Engineer: How does a nanobody grip a surface where acidic and basic side chains sit among aromatic rings? That is the problem posed by this site on a PBS lyase from Methanospirillum.

Target: MNSHSTNKIAVLIKELYHPNKECRAKTVQKVVKYGNEAVEPLLSLLHDPDWRIRYRAAEALGLIRSIEPVQELIQACNDEKDHVRYMAAKSLGIIRDARAVQTLIHMLNDEHQYTRGIAATGLALIGDSTAKREIEAALARETDQTVKEKMIQSLKTLNGE

Starting nanobody: QVQLVESGGGLVQPGGSLRLSCAASGFTISSYWMYWVRQAPGKGPEWLSHMRPKSGTTKYTDSVKGRFTISRDNAKNTLYLQMNSLKPDDTAVYYCVAEDSSVPPEDYWGQGTQVTVSS

Predicted complex (target, then binder):
């Protein structure tokens, strides 16, 4: 990474702290264009005390699609904040690295309903058929109708439908 | 309709105590992330404390840890902030904030209550 790219990435990292969520979302798209060069600075942000920053860091890392941050995103799936767990799981599904399978299976029991849904979607995206039984068991327990629909769709995808 | 109404603010001497209340209506307080946020003149909001849905697990920023206690009464659908050992730097408008579980989340803010710590 050259000093010119480092300076531009550093400016964009500061912009992720903008109080307006639309500005933060736009900044994510700019950071993602730097690809792997942005991974290390974004990994630091996964530990920010503000969950909104951790959320955007997890989002950006998934959109870069590098397998480099997979272990750190797995750790973020244990975040106290439900929306951070949600985004970490979503990003792991986008990256499609099999190392995430056991973590996403565990998240089928997350207390946050949308995190349960995105975990099922992520398992289907990774395509590991060993998750079918776990999704079926989670579906049988699930009470949220929207999450049930995501789990049903995830099973169809894993079955090749 | 979601509504939050704070009360209990006022003028207090350094070292004193206040208890803020936030009466909630239109939702069940234990189903939402609940926060206390303060804003001093000319400064950005400072997120002081939160209470997790269901379990009610609490967390505090370093500036208030050990001095402030967040709690809730589910039967009254009310959130509290017990503030002890107050300092002039605690002077601010204090807000109760509720955050739902949707993606992306919606934040609901009360009107705020003024706390002034002065000799």
């Amino acid at each position: 990474m050259n000093s010119h790219s480092t300076n531009k990435i550093a400016v964009l990292i500061k912009e992720l702290y903008h109080p307006n969520k639309e500005c933060r979302a736009k900044t994510v798209q700019k950071v993602v264009k730097y690809g792997n060069e942005a991974v290390e600075p974004l990994l630091s942000l996964l530990h920010d005390p503000d969950w909104r920053i951790r959320y955007r860091a997890a989002e950006a890392l998934g959109l870069i699609r590098s397998i480099e941050p997979v272990q750190e995103l797995i750790q973020a799936c244990n975040d106290e904040k439900d929306h951070v767990r949600y985004m970490a799981a979503k990003s792991l599904g986008i990256i499609r690295d099999a190392r995430a399978v056991q973590t996403l299976i565990h998240m089928l029991n997350d207390e946050h309903q949308y995190t349960r849904g995105i975990a099922a979607t992520g398992l289907a995206l990774i395509g590991d058929s060993t998750a079918k039984r776990e999704i079926e068991a989670a579906l049988a327990r699930e009470t949220d109708q929207t999450v049930k629909e995501k789990m049903i769709q995830s099973l169809k995808t894993l079955n090749g439908e | 309709q979601v509504q939050l109404v704070e009360s209990g603010g006022g003028l207090v001497q350094p070292g004193g105590s206040l208890r803020l209340s936030c009466a909630a209506s239109g939702f069940t307080i234990s189903s939402y992330w609940m926060y206390w946020v303060r804003q001093a003149p000319g400064k950005g909001p400072e997120w002081l404390s939160h209470m997790r849905p269901k379990s009610g697990t609490t967390k505090y920023t370093d500036s208030v840890k050990g001095r402030f206690t967040i709690s809730r009464d589910n039967a009254k659908n009310t959130l509290y902030l017990q503030m002890n050992s107050l300092k002039p730097d605690d002077t601010a408008v204090y807000y109760c904030v509720a955050e739902d579980s949707s993606v992306p989340p919606e934040d609901y803010w009360g009107q705020g209550t003024q706390v002034t710590v002065s000799s």

Analyst: Every structure and outcome here is a computer prediction, not a measurement. Numbering runs sequentially along each chain, with no antibody scheme. Both partners have an Arg52, and mutations always belong to the binder.

Engineer: What about arginine 52 to leucine in CDR2? The arginine pairs with target Glu111 but lies near the like-charged Arg85.

Analyst: This candidate underperforms in silico. Leucine rests against target Glu80, but the salt bridge disappears and binder Trp33 releases target Asp82. Those losses probably outweigh any relief from repulsion.

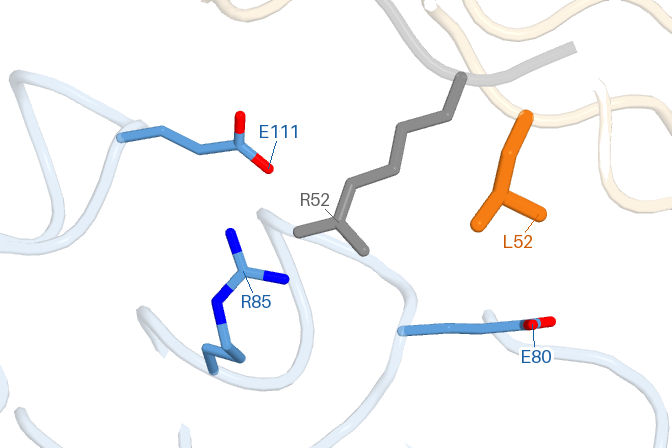
Arginine 52 to leucine near target Glu80, Arg85 and Glu111, with the old side chain gray, the new orange and target residues blue. Only one of the repeated predictions is pictured each time, with dashes for its possible hydrogen bonds; the text follows the consensus of the predictions, so the two can differ.

Engineer: And tyrosine 35 to aspartate in CDR1, with valine 103 to proline in CDR3? The tyrosine grazes target Trp51 and Lys81; the valine lies against target Tyr86 and Tyr114.

Analyst: It roughly ties the baseline in silico and is not kept. Asp35 pairs with target Arg52 and proline keeps the tyrosine contacts. Binder Ser102 loses its backbone bond to target His83, so gains and losses may cancel.

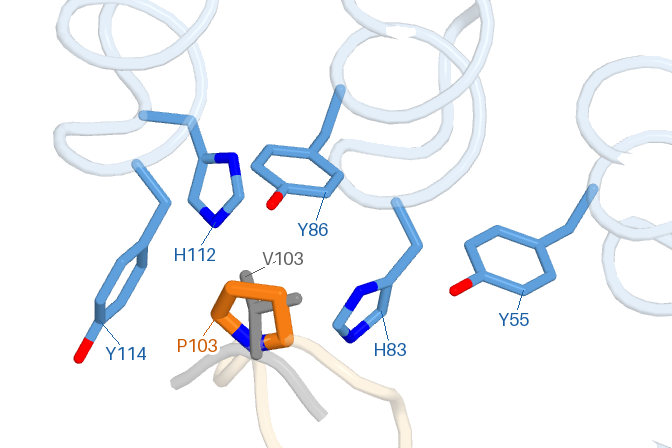
Valine 103 to proline beside target Tyr86 and Tyr114.

Engineer: Take arginine 52 to proline, lysine 54 to arginine and lysine 59 to arginine. Lys54 only brushes target Glu111, while Lys59 pairs with target Glu80.

Analyst: Together they underperform in silico. The new arginines bridge to those respective glutamates, but proline makes no lasting contact. Nearby charge apparently cannot replace binder Arg52.

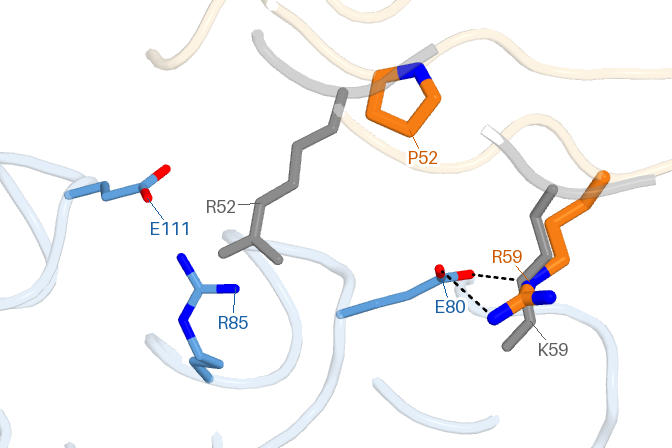
Arginine 52 to proline and lysine 59 to arginine near target Glu80 and Glu111.

Engineer: How about tyrosine 35 to glycine, arginine 52 to serine and serine 102 to arginine, where Ser102's backbone bonds to target His83?

Analyst: The candidate underperforms in silico. Arg102 keeps that bond, but Gly35 and Ser52 hold nothing steadily, and binder Trp33 leaves target Asp82. Any of the mutations could contribute.

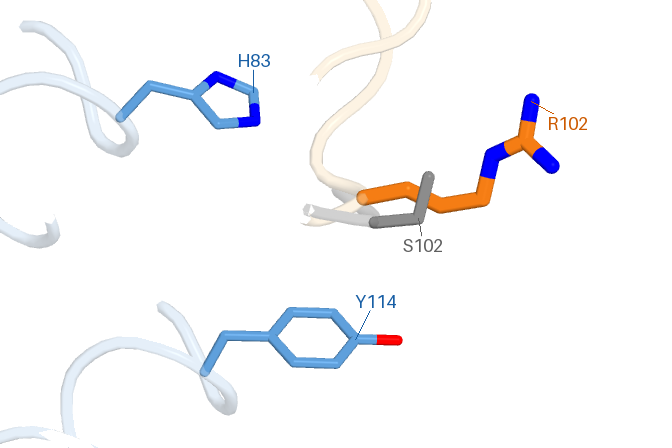
Serine 102 to arginine near target His83 and Tyr114.

Engineer: What of lysine 59 to serine with aspartate 100 to leucine? The lysine bridges to target Glu80; the aspartate skims target His83.

Analyst: In silico, the pair underperforms. Leucine remains peripheral and serine loses the salt bridge, which is the likelier cost.

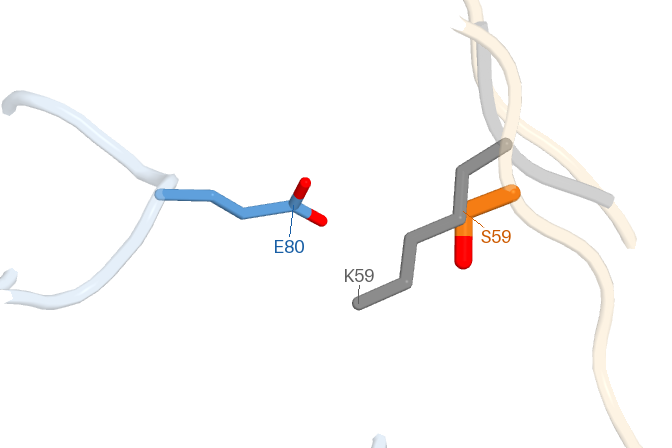
Lysine 59 to serine near target Glu80.

Engineer: Consider arginine 52 to serine, serine 102 to aspartate and valine 103 to proline, at the contacts with target Glu111, His83 and the tyrosines.

Analyst: That underperforms badly in silico, with no reliable binding arrangement to inspect. Pro103 is tolerated in an earlier candidate, so suspicion leans toward the other mutations.

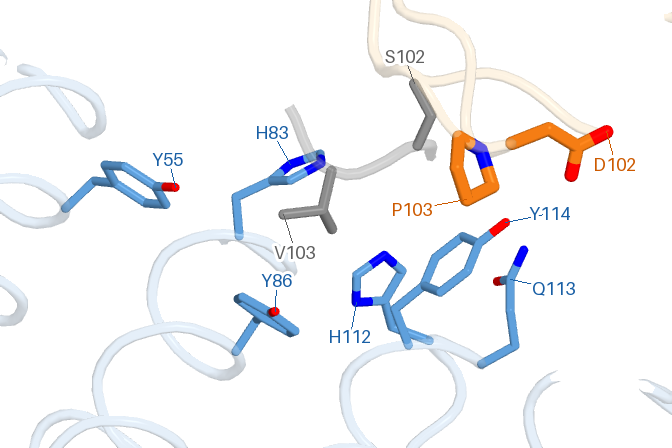
Valine 103 to proline and serine 102 to aspartate, overlaid on the baseline pose near target His83, Tyr86 and Tyr114.

Engineer: What does valine 103 to tyrosine do alone, against target Tyr86 and Tyr114?

Analyst: It underperforms sharply in silico, and the model cannot place the nanobody confidently. A bulky, rigid ring may not fit among the target's own.

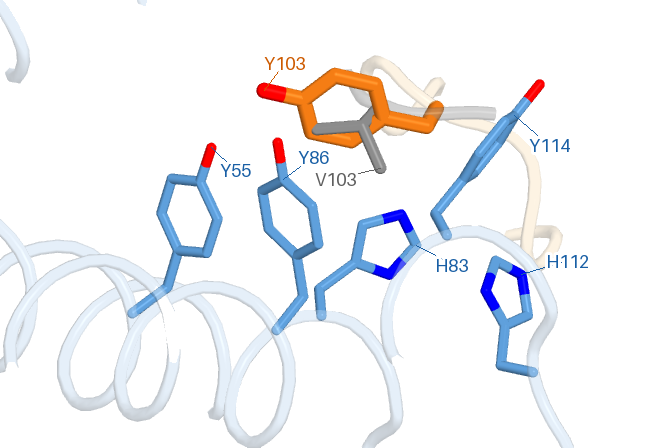
Valine 103 to tyrosine near target Tyr55, Tyr86 and Tyr114.

Engineer: Now serine 101 to glycine, serine 102 to aspartate and glutamate 106 to aspartate? Ser101 bonds to target His112 and Gln113, Ser102 to His83, and Glu106 has no regular partner.

Analyst: This set underperforms in silico, although Asp106 pairs with target Lys21 and both backbone bonds to the histidines survive. The Gln113 bond goes, and glycine may loosen the loop, but the cause is unresolved.

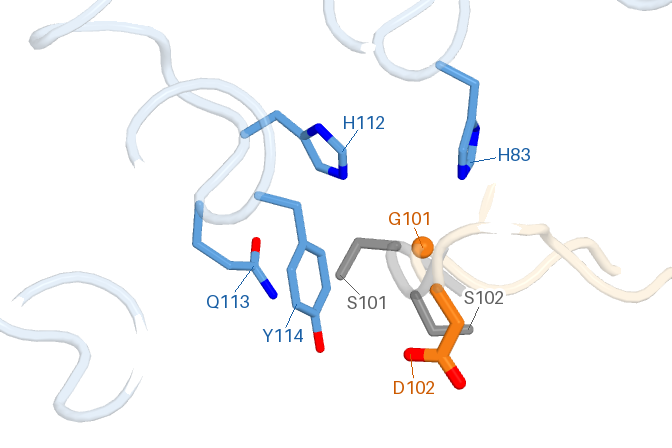
Serine 101 to glycine and serine 102 to aspartate near target His83, His112 and Gln113.

Engineer: And arginine 52 to glutamate with serine 101 to leucine, facing target Glu111 and His112 respectively?

Analyst: They underperform heavily in silico, leaving the complex uncertain. Glutamate could repel target Glu111, and leucine could crowd the loop.

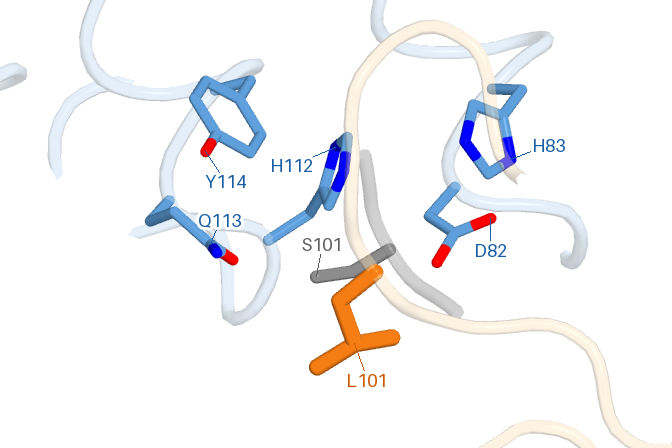
Serine 101 to leucine, overlaid on the baseline pose near target His112 and Gln113.

Engineer: What about arginine 52 to threonine with valine 103 to proline, again at target Glu111 and the tyrosines?

Analyst: In silico it underperforms by a wide margin, with no trustworthy pose. Threonine lacks arginine's reach and charge, making it the stronger suspect.

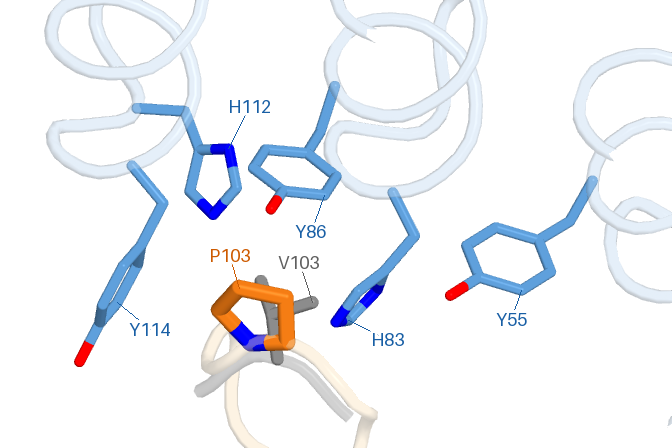
Valine 103 to proline near target His83, Tyr86 and Tyr114.

Engineer: Take arginine 52 to tyrosine, lysine 59 to asparagine and aspartate 100 to threonine. The originals meet target Glu111, Glu80 and, faintly, His83.

Analyst: The combination underperforms severely in silico and finds no convincing placement. Removing both positive charges plausibly leaves the target's acidic patch without partners.

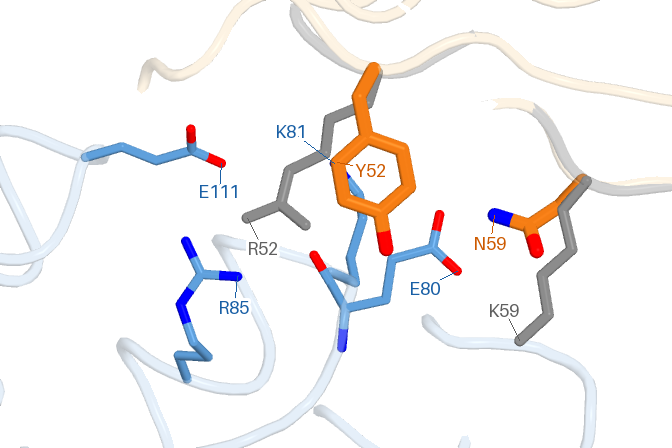
Arginine 52 to tyrosine and lysine 59 to asparagine, overlaid on the baseline pose near target Glu80 and Glu111.

Engineer: How does serine 101 to alanine fare, given the serine's bonds to target His112 and Gln113?

Analyst: It comes out about level in silico, so the baseline stays. Alanine loses Gln113, but its backbone bonds to target His112 and His83. The hydroxyl seems dispensable here.

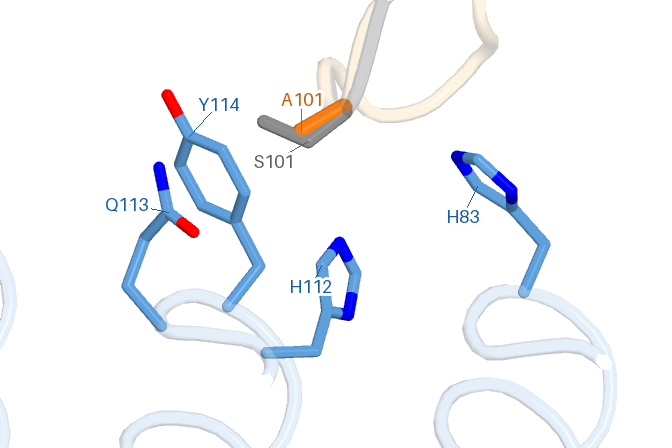
Serine 101 to alanine near target His83, His112 and Gln113.

Engineer: Suppose tyrosine 35 to aspartate and valine 103 to proline come with aspartate 107 to glutamate. Asp107 hardly reaches target Arg52.

Analyst: This outperforms in silico and becomes the baseline. Asp35 engages target Trp51 and Arg52, Pro103 keeps the tyrosines, and Glu107 bridges to target Arg24. The first two mutations only tie by themselves, so glutamate's extra reach probably makes the difference in this combination.

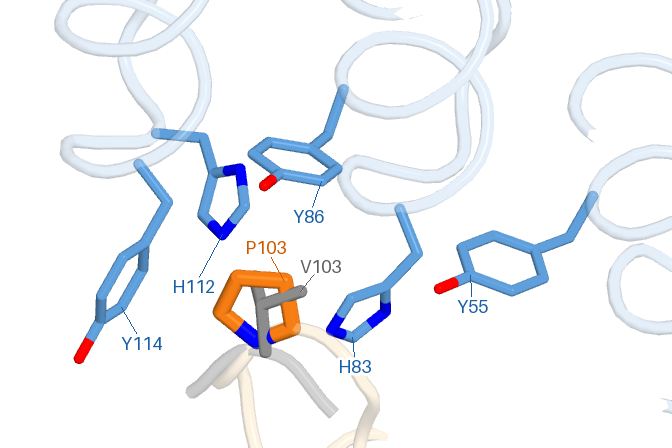
Valine 103 to proline among target Tyr55, Tyr86 and Tyr114.

Engineer: What about tryptophan 33 to proline in CDR1? The tryptophan lies against target Lys81 and Asp82, hydrogen bonding to the latter.

Analyst: It underperforms drastically in silico, without a dependable pose. Proline offers neither the broad ring nor its hydrogen bond donor, and may distort the backbone.

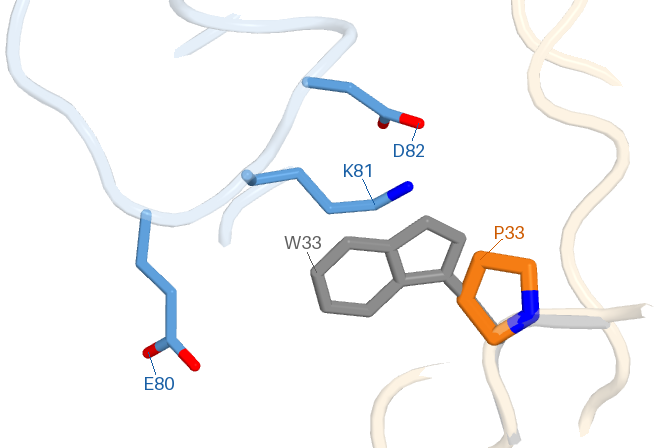
Tryptophan 33 to proline, overlaid on the baseline pose near target Glu80, Lys81 and Asp82.

Engineer: And glutamate 99 to aspartate with proline 103 to glycine? Glu99 contacts target Trp51, and Pro103 the tyrosines.

Analyst: The pair outperforms in silico and is carried forward. Asp99 bridges to target Lys81 and bonds to His83, despite the nearby negative Asp82. Gly103 trades ring packing for a backbone bond to target His83. The loop may settle better, though neither mutation can be credited separately.

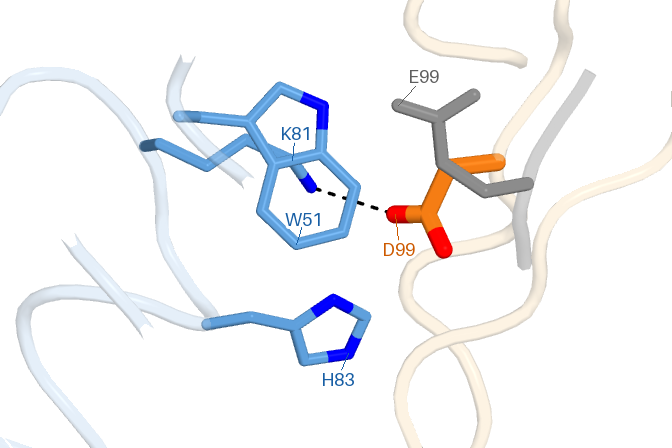
Glutamate 99 to aspartate near target Trp51, Lys81 and His83.

Engineer: Consider aspartate 99 to serine with glutamate 107 to aspartate. These acids pair with target Lys81 and Arg24, respectively.

Analyst: Little changes in silico, and the baseline stands. Ser99 gives up the Lys81 bridge but escapes repulsion from target Asp82, while Asp107 pairs with target Arg24 and Arg52. These effects may balance, and glutamate's length is evidently not always needed.

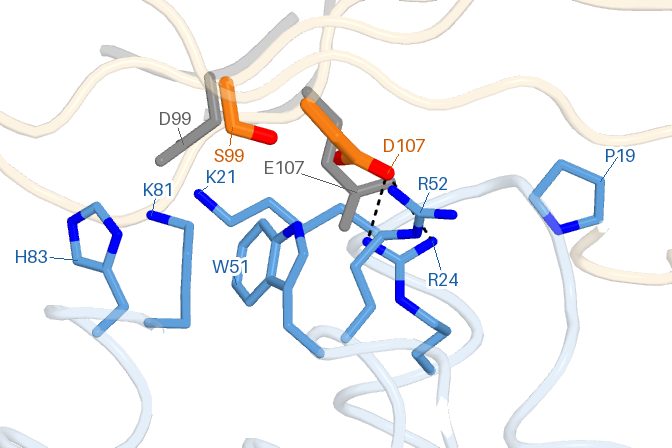
Glutamate 107 to aspartate and aspartate 99 to serine near target Arg24, Arg52 and Lys81.

Engineer: What does glycine 103 to methionine do? The glycine holds target His83 through its backbone.

Analyst: It outperforms in silico, giving a new baseline. Methionine nestles against target Tyr55, His83, Tyr86 and Tyr114. Binder Trp33 regains its bond to target Asp82, and binder Arg52 its bridge to Glu111. A flexible hydrophobic chain probably adapts to these rings better than tyrosine does, although tyrosine appears only in the starting background.

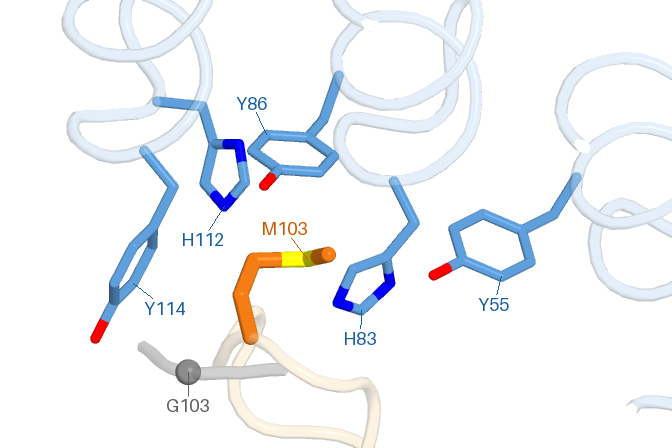
Glycine 103 to methionine among target Tyr55, His83, Tyr86 and Tyr114.

Engineer: And serine 101 to threonine with proline 105 to threonine? Ser101 bonds to target Asp82 and His112; Pro105 lies against target Tyr55 and His83, its backbone bonding to Lys21.

Analyst: That underperforms greatly in silico. Thr105 keeps those contacts and adds target Trp51, but Thr101 and binder Trp33 lose their bonds to target Asp82, and binder Arg52 loses Glu111. Added branching or the loss of proline's rigidity may shift the loop.

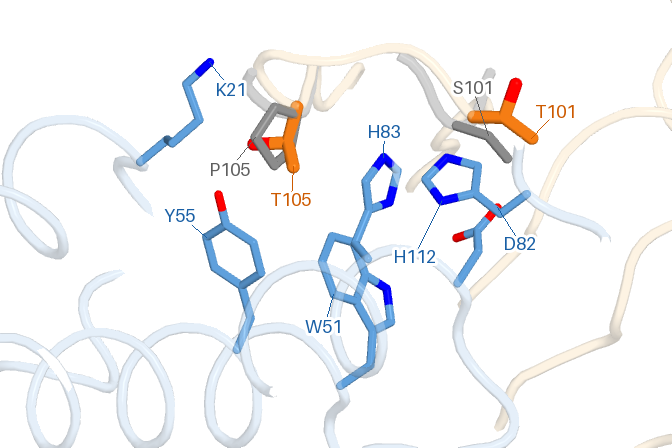
Proline 105 to threonine and serine 101 to threonine near target Tyr55, Asp82, His83 and His112.

Engineer: Which design comes out best overall?

Analyst: The one carrying tyrosine 35 to aspartate, glutamate 99 to aspartate, valine 103 to methionine and aspartate 107 to glutamate. It far outperforms the start in silico, with a confidently predicted interface.

Final nanobody: QVQLVESGGGLVQPGGSLRLSCAASGFTISSYWMDWVRQAPGKGPEWLSHMRPKSGTTKYTDSVKGRFTISRDNAKNTLYLQMNSLKPDDTAVYYCVADDSSMPPEEYWGQGTQVTVSS

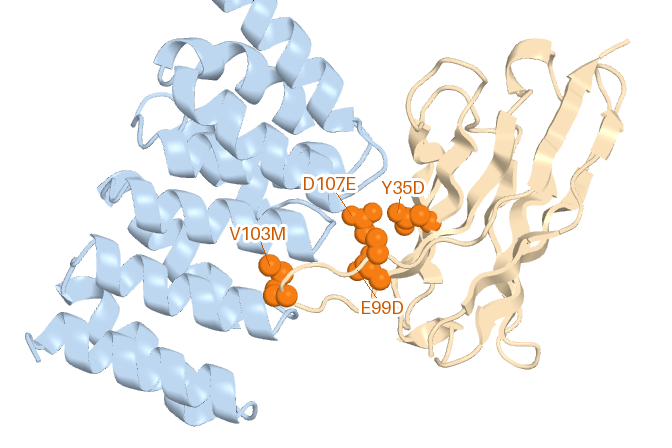
The final complex, with the target pale blue, the binder pale orange and mutated side chains as orange spheres.

Engineer: So what does this target want?

Analyst: The predictions favor matching charges patch by patch. Binder Arg52 and Lys59 face target Glu80 and Glu111, while binder acids at 35, 99, 106 and 107 meet target Arg52, Lys81, Lys21 and Arg24. Binder Trp33 covers target residues 80 to 82, and framework Pro45 and Trp47 rest on target Pro19, Pro49 and Asp50.

In CDR3, they favor a small residue at 101, backbone bonds to the target's histidines, proline at 105, and flexible, hydrophobic methionine at 103. They argue against replacing binder Arg52, putting proline at 33 or tyrosine at 103, and, less certainly because those mutations come in combinations, removing the charge at 59 or enlarging 101.